Edits to a minibinder against the MGS-like domain of carbamoyl phosphate synthase

The target was the MGS-like domain of the carbamoyl phosphate synthase large chain from Ralstonia nicotianae.

Target sequence: SRLPEKGTVLMTVKDSDKPRAIEVARTLHTLGYPIVATRGTASAIEAAGIPVRVVNKVKDGRPHIVDMIKNGELALVFTTVDETRAAIADSRSIRTAALANRVTYYTTIAGARAAVEGLKHLQNLDVYDLQGLHASL

Starting binder sequence: MSPAEERRELLEDFRIFLAETADQLRDIARNPGGPSEESFRRITALGIAALPAVIRRLREIERRS

Modelled complex:
Amino acid sequence: SRLPEKGTVLMTVKDSDKPRAIEVARTLHTLGYPIVATRGTASAIEAAGIPVRVVNKVKDGRPHIVDMIKNGELALVFTTVDETRAAIADSRSIRTAALANRVTYYTTIAGARAAVEGLKHLQNLDVYDLQGLHASL
Amino acid sequence: MSPAEERRELLEDFRIFLAETADQLRDIARNPGGPSEESFRRITALGIAALPAVIRRLREIERRS
């Protein structure tokens, strides 16, 4: 099967996850995945020299994360939360919208790190499949 | 980071990833609409790729140690 097309990845992570989120974003960028992030996360990613576009949290007005999910603009969502009531509510809205609109999501930075390792492997498989197909023609 | 520490972190990340993937698949199975073809392909492809990805990373760590 073919490697999935490279859609946009949303990142919104709690402060303690930001150092590892930069690593995730760098891998995504190297693989050619466009990145959007909420302001705090985007600031951290941009400061590391990685291109990123800012998207609003639900509470900050439209257009926001849930709009992008409903419009089919996102291929993956990485959302990690702290224990605040507001962050939990935002995360629930994002997860509910992602499930209803069939967008893959991960809610821990560990999950996101493993997911991008899988994406690296999938990209290698896609290149191998194309080279093998050409050789057989 | 030492090779032993790197291996431990990688395996823990993988374990957590599998747990999250299983939870999401269960949620999808309960959704009467089911996943879109693209979303289903993506999550199943990631789940299938996880083991060889971990094996590849473990072999790389071993070569450096």

All structures and binding effects described here were computed, not measured.

Design 1 introduced P52G into helix 2 of the binder and ranked far better than the start. The proline had rested against target H121, which the glycine only grazed, while binder F17 gained contact with target G111. Removing a rigid ring that disrupts helical hydrogen bonding may have let the helix settle more favorably, although the contacts alone did not explain so large a gain. This design became the running best.

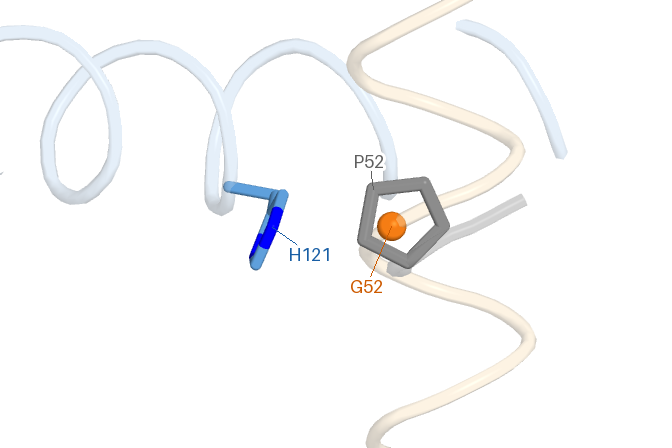
P52G beside target H121, with the old side chain in gray, the new one in orange and target residues in blue. Here and below, any dashes link polar atoms that lie close in one sampled model; only those that persist from model to model count as bonds in the text.

Design 2 tested Q24M in helix 1 and ranked about level with the running best. The glutamine had touched target Y105 and hydrogen-bonded to its backbone, whereas methionine lay along T104, Y105 and Y106. Broader nonpolar contact apparently offset the lost bond. The edit was not kept.

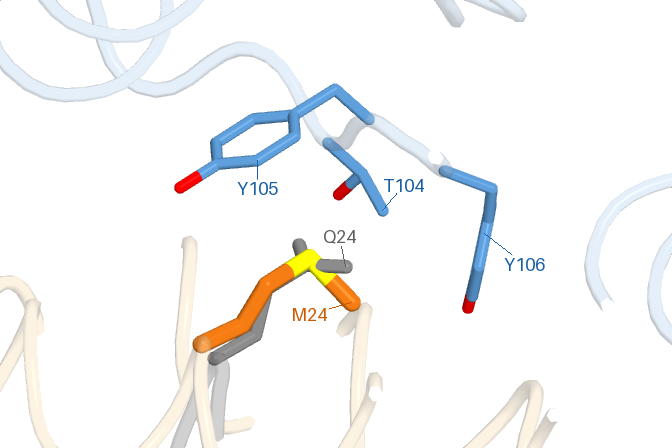
Q24M with target T104, Y105 and Y106.

Design 3 combined D13N/D27Y/A49G and was predicted to strengthen binding. In helix 1, N13 stayed against target A110 but gave up the aspartate's salt bridge to R113, and Y27 stayed against target L99 without the aspartate's hydrogen bond to Y105. In helix 2, G49 retained only faint contact with target G118 and L122. Hydrogen bonds appeared from binder T21 to target Y106 and from the backbone of binder N31 to target R102. No single edit could be credited, and all three entered the running best.

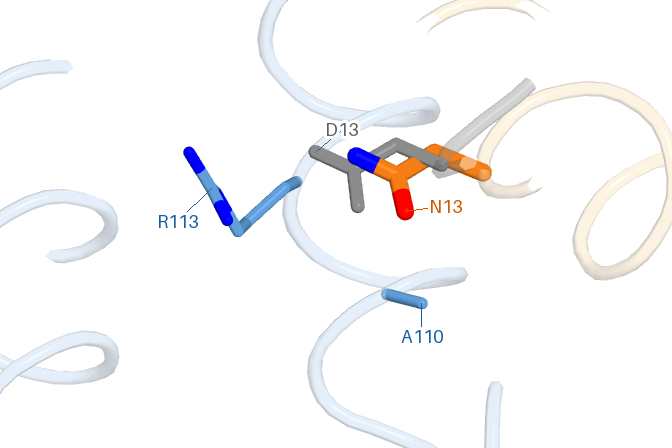
D13N with target A110 and R113.

In design 4, Y27L was expected to reduce affinity. Leucine met target L99 as tyrosine had, but binder N31 lost its bond to target R102, and binder E20 lost some contact with target Y105 and T107. The aromatic ring may have supported the surrounding interface better than an aliphatic group, and Y27 was retained.

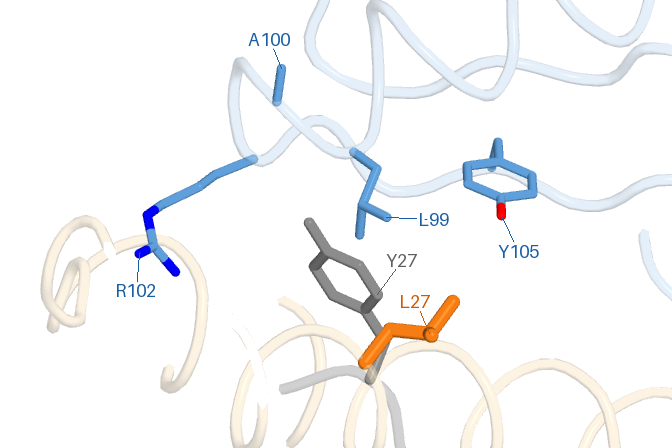
Y27L with target L99, A100, R102 and Y105.

Design 5, I16R/E20Y/Y27R, ranked far worse and was discarded. No reliable binding pose emerged, so the new contacts were unknown. The edits put charges where helix 1 had met target T108, A110 and L99, and removed the E20 carboxylate that had hydrogen-bonded to the side chain and backbone of target T107. Any of these changes could have contributed.

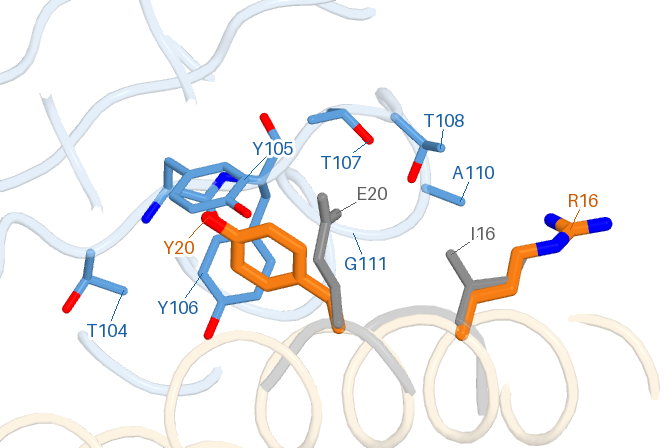
E20Y and I16R laid onto the earlier design's pose, with target T104 to T108, A110 and G111.

For design 6, F17P, the predicted effect was strongly negative. The phenylalanine in helix 1 had lain against target Y106, A114 and A115, while proline reached only Y106 and G111. The binder moved on the target, and its E9 lost a salt bridge to target R113. Proline probably both underfilled this nonpolar site and strained the helix, and it was not adopted.

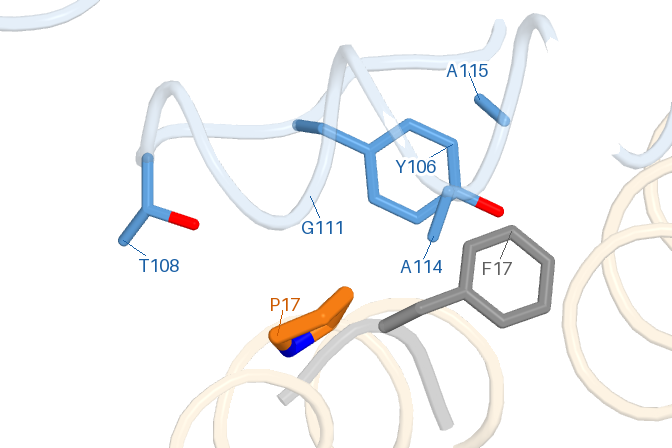
F17P with target Y106, T108, G111, A114 and A115.

Design 7 carried E20L/T21F/G52H and ranked much worse, leaving the running best unchanged. Its placement on the target was uncertain. Leucine and phenylalanine could not supply the side-chain hydrogen bonds that E20 and T21 had made to target T107 and Y106, and histidine restored bulk near target H121. These effects could not be separated.

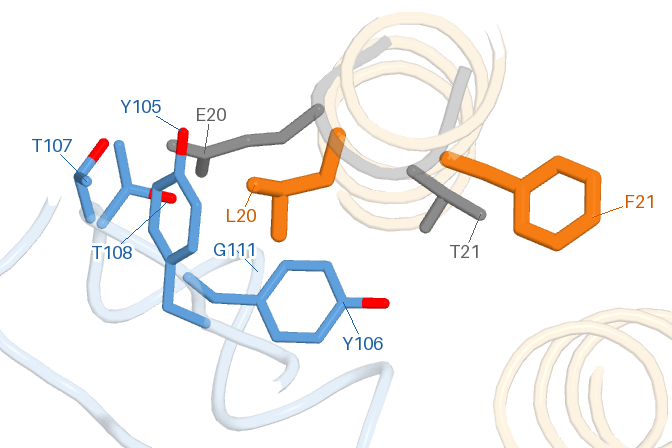
E20L and T21F laid onto the earlier design's pose, with target Y105 to T108 and G111.

In design 8, E9S/E38Y/A53E was predicted to destabilize the complex greatly. Serine in helix 1 lost the glutamate's salt bridge to target R113, and position 38 made no lasting contact before or after. In helix 2, A53 had touched target E117 and H121, whereas E53 brought its negative charge close to that of E117. Lost attraction and added repulsion were both plausible causes, and the edits were dropped.

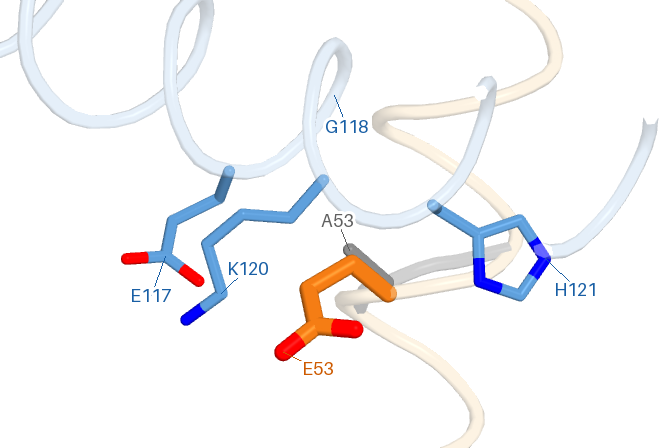
A53E with target E117, G118, K120 and H121.

Design 9 made the single edit F17L, which was predicted to weaken binding sharply. Leucine kept contact with target Y106 but not with A114 or A115. The binder changed position, losing the links from its E9 and T21 to target R113 and Y106. Hydrophobicity alone therefore seemed insufficient here, and F17 stayed.

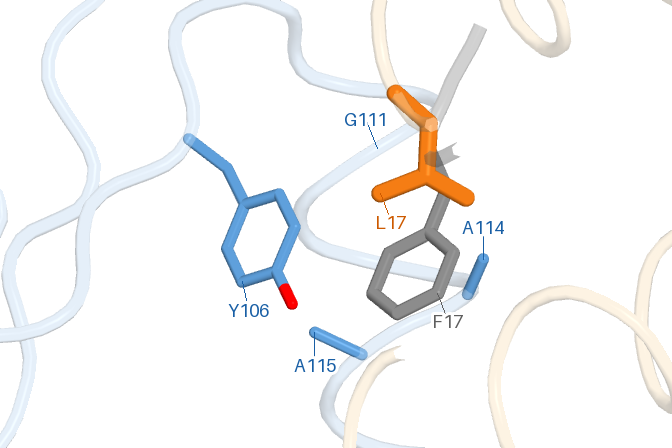
F17L with target Y106, G111, A114 and A115.

Design 10, N31V/R42Y/R56A, ranked far below the running best and was set aside. In the binder's loop, V31 lost the backbone hydrogen bond to target R102, and nearby P35 and S36 also lost their contacts with that arginine. In helix 2, Y42 reached target P4, L76 and T104, where arginine had made no persistent contact, and position 56 remained marginal to target H121. The added aromatic contact may not have repaid the losses around R102.

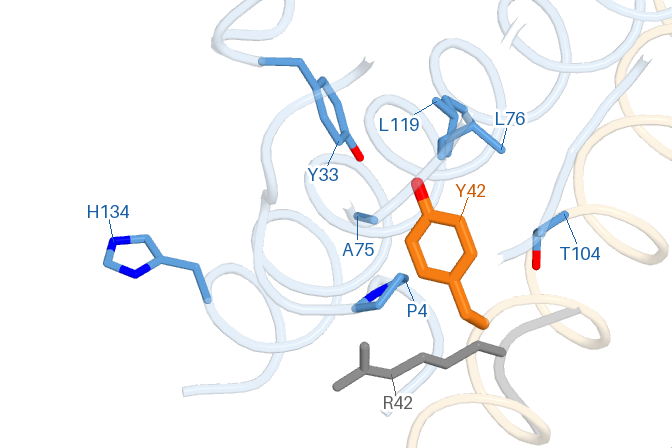
R42Y with target residues including P4, L76 and T104.

With Y27I, design 11 ranked worse, so tyrosine was again retained. Isoleucine still touched target L99, but binder N31 and P35 lost their contacts with target R102. As with leucine, contact with L99 was preserved while the neighboring loop loosened, suggesting an indirect role for the ring.

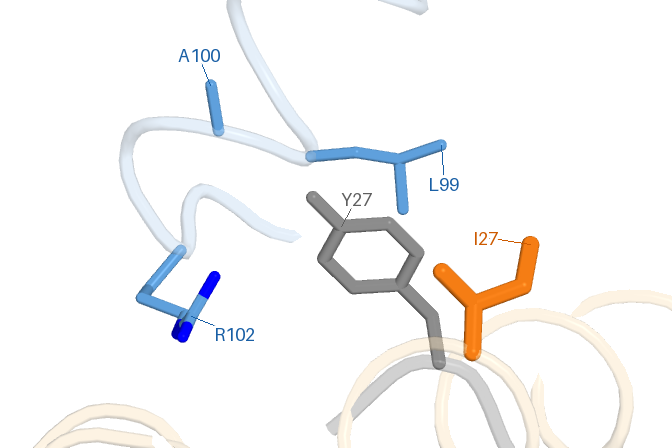
Y27I with target L99, A100 and R102.

Design 12 joined F17T/L46I/A53D and was expected to reduce affinity substantially. T17 touched target Y106 and G111 but not A114 or A115. In helix 2, I46 kept the leucine's contacts with target Y106 and A115 but lost L119. In the altered binding geometry, D53 left target E117 and H121 and formed a salt bridge with R113, while binder E9 lost its own. Poorer filling of the nonpolar surface was a likely contributor, and none of the edits was kept.

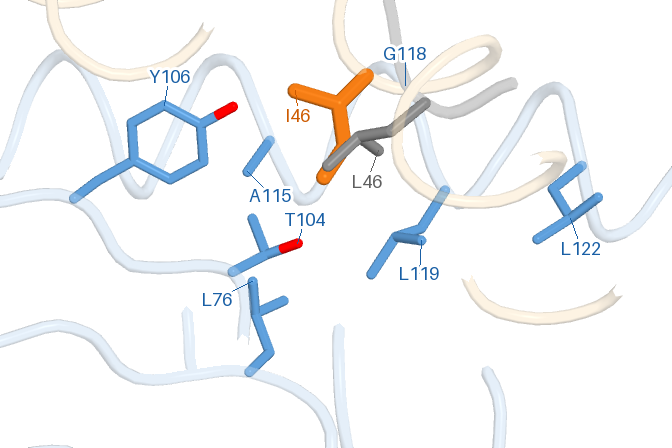
L46I with target residues including Y106, A115, G118 and L119.

Design 13, Q24K/A45Y/L46G, ranked far worse and was abandoned. The complex could not be modelled with confidence. Lysine replaced the glutamine bonded to the backbone of target Y105, tyrosine added bulk near target L122, and glycine removed the leucine side chain from target Y106, A115 and L119. A resulting cavity was one possible cause, but no design isolated it.

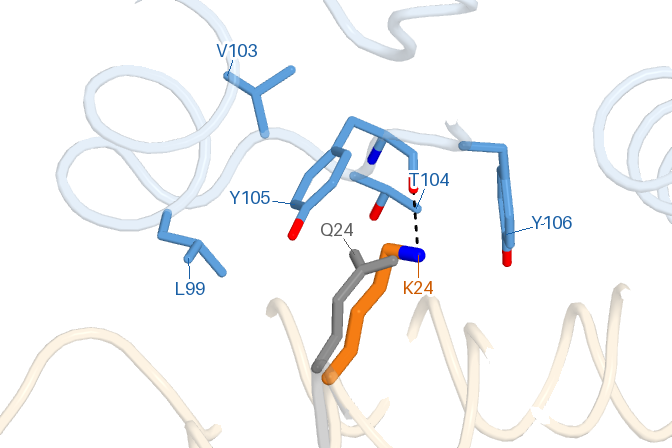
Q24K with target L99 and V103 to Y106.

In design 14, F17H had a negative predicted effect and was not carried forward. Histidine preserved the contacts with target Y106, A114 and A115 and added a hydrogen bond to the backbone of G111, although binder I16 and S36 lost contact with target A110 and R102. The loss was milder than with proline or leucine, suggesting that a flat ring suited the site but that a polar ring was harder to bury.

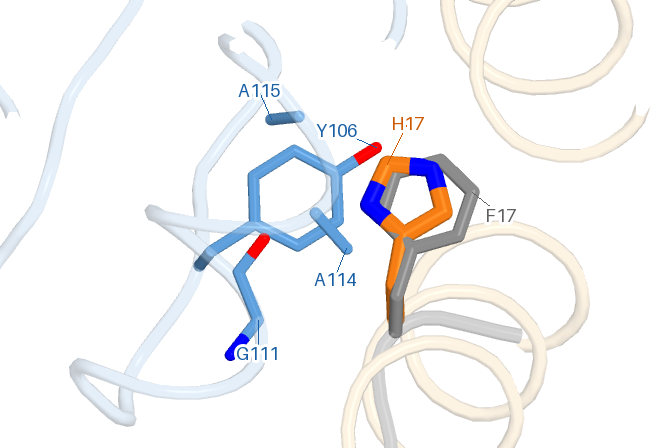
F17H with target Y106, G111, A114 and A115.

Design 15 tested F17Q/I28D/G52A, ranked much worse and was rejected. It gave no dependable pose. Glutamine removed the aromatic ring, aspartate added charge at a helix 1 position without stable target contact, and alanine added a methyl group near target H121. The result agreed with the earlier losses at position 17 but could not be assigned to that edit alone.

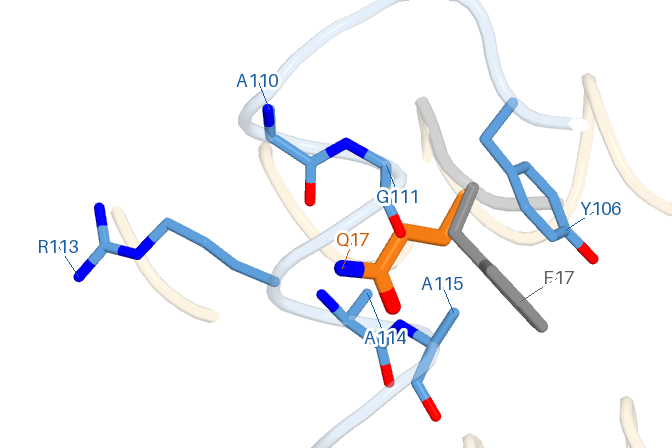
F17Q laid onto the earlier design's pose, with target residues including Y106, A114 and A115.

Design 16 introduced I16S in helix 1 and was predicted to stabilize the complex. Isoleucine had leaned against target T108 and A110, whereas serine hydrogen-bonded to T108. Binder E20 lost contact with target Y105. A small hydroxyl-bearing side chain apparently suited the polar threonine better than a branched hydrocarbon did, and this design became the running best.

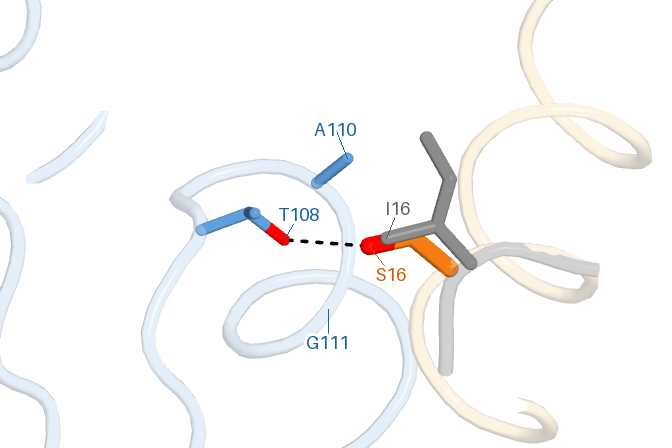
I16S with target T108, A110 and G111.

In design 17, F17V was predicted to weaken binding severely, and the binder could not be placed reliably. Valine, short and branched close to the backbone, was probably unable to span target Y106, A114 and A115 as the ring had. F17 was retained.

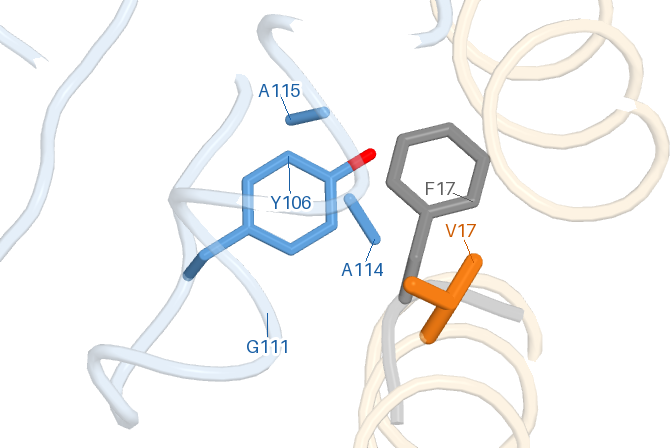
F17V with target Y106, G111, A114 and A115.

Design 18, A45T in helix 2, left predicted affinity essentially unchanged. Threonine made fuller contact with target L122, which alanine had only brushed. This contact seemed to add little, and the edit was not kept.

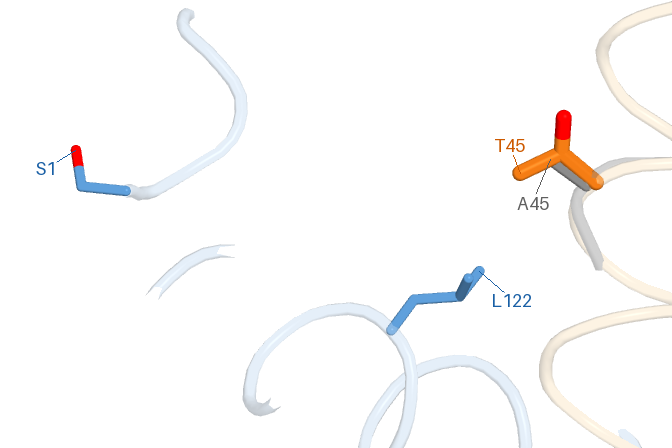
A45T with target S1 and L122.

Design 19 combined A22M/G33D/A45T, and the predicted effect was about neutral. Position 22 in helix 1 remained without regular target contact, and loop position 33 only skimmed target R102, with no salt bridge from the new aspartate. T45 again met target L122, while binder S36 lost its hydrogen bond to target R102. These apparently peripheral edits were not adopted.

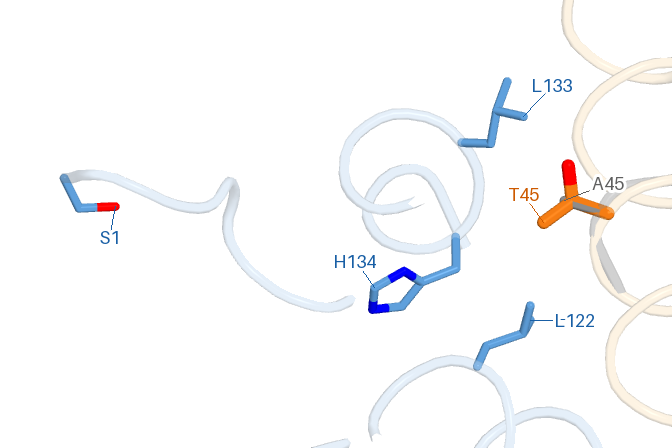
A45T with target S1, L122, L133 and H134.

The best design overall was design 16, which carried D13N/I16S/D27Y/A49G/P52G. It ranked far better than the start, and its interface was predicted with confidence.

Final binder sequence: MSPAEERRELLENFRSFLAETADQLRYIARNPGGPSEESFRRITALGIGALGAVIRRLREIERRS

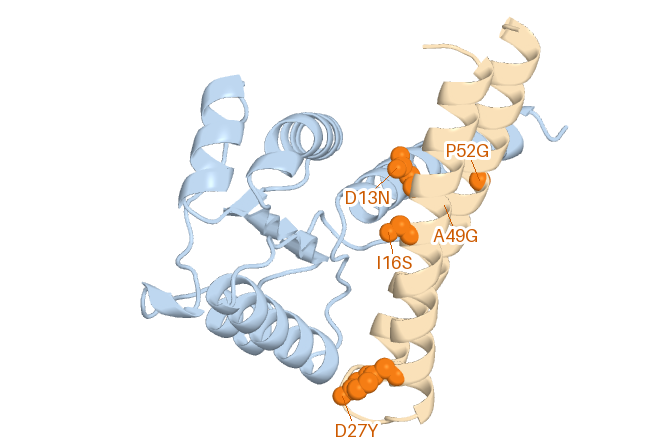
The final complex, with the target in pale blue, the binder in pale orange and side chains that differ from the start as orange spheres.

The predictions favored a nonpolar center flanked by hydrogen bonds. The clearest preference was for phenylalanine at binder position 17, against target Y106, A114 and A115, with L46 covering the adjoining surface through L119. Single edits also favored serine over isoleucine at 16, opposite target T108, tyrosine over leucine or isoleucine at 27, beside target L99, and glycine over proline at 52, near target H121. The favored design retained polar contacts from binder E20 and T21 to target T107 and Y106, from binder N31, S36, S39 and R42 to target R102, and from binder E9 to target R20 and R113, although these were never tested singly. Methionine at 24 and threonine at 45 were tolerated without benefit. The predictions argued most firmly against replacing F17 and, on the weaker evidence of combined edits, against removing the carboxylates at 9 and 20, shrinking L46, or placing an acid at 53 near target E117.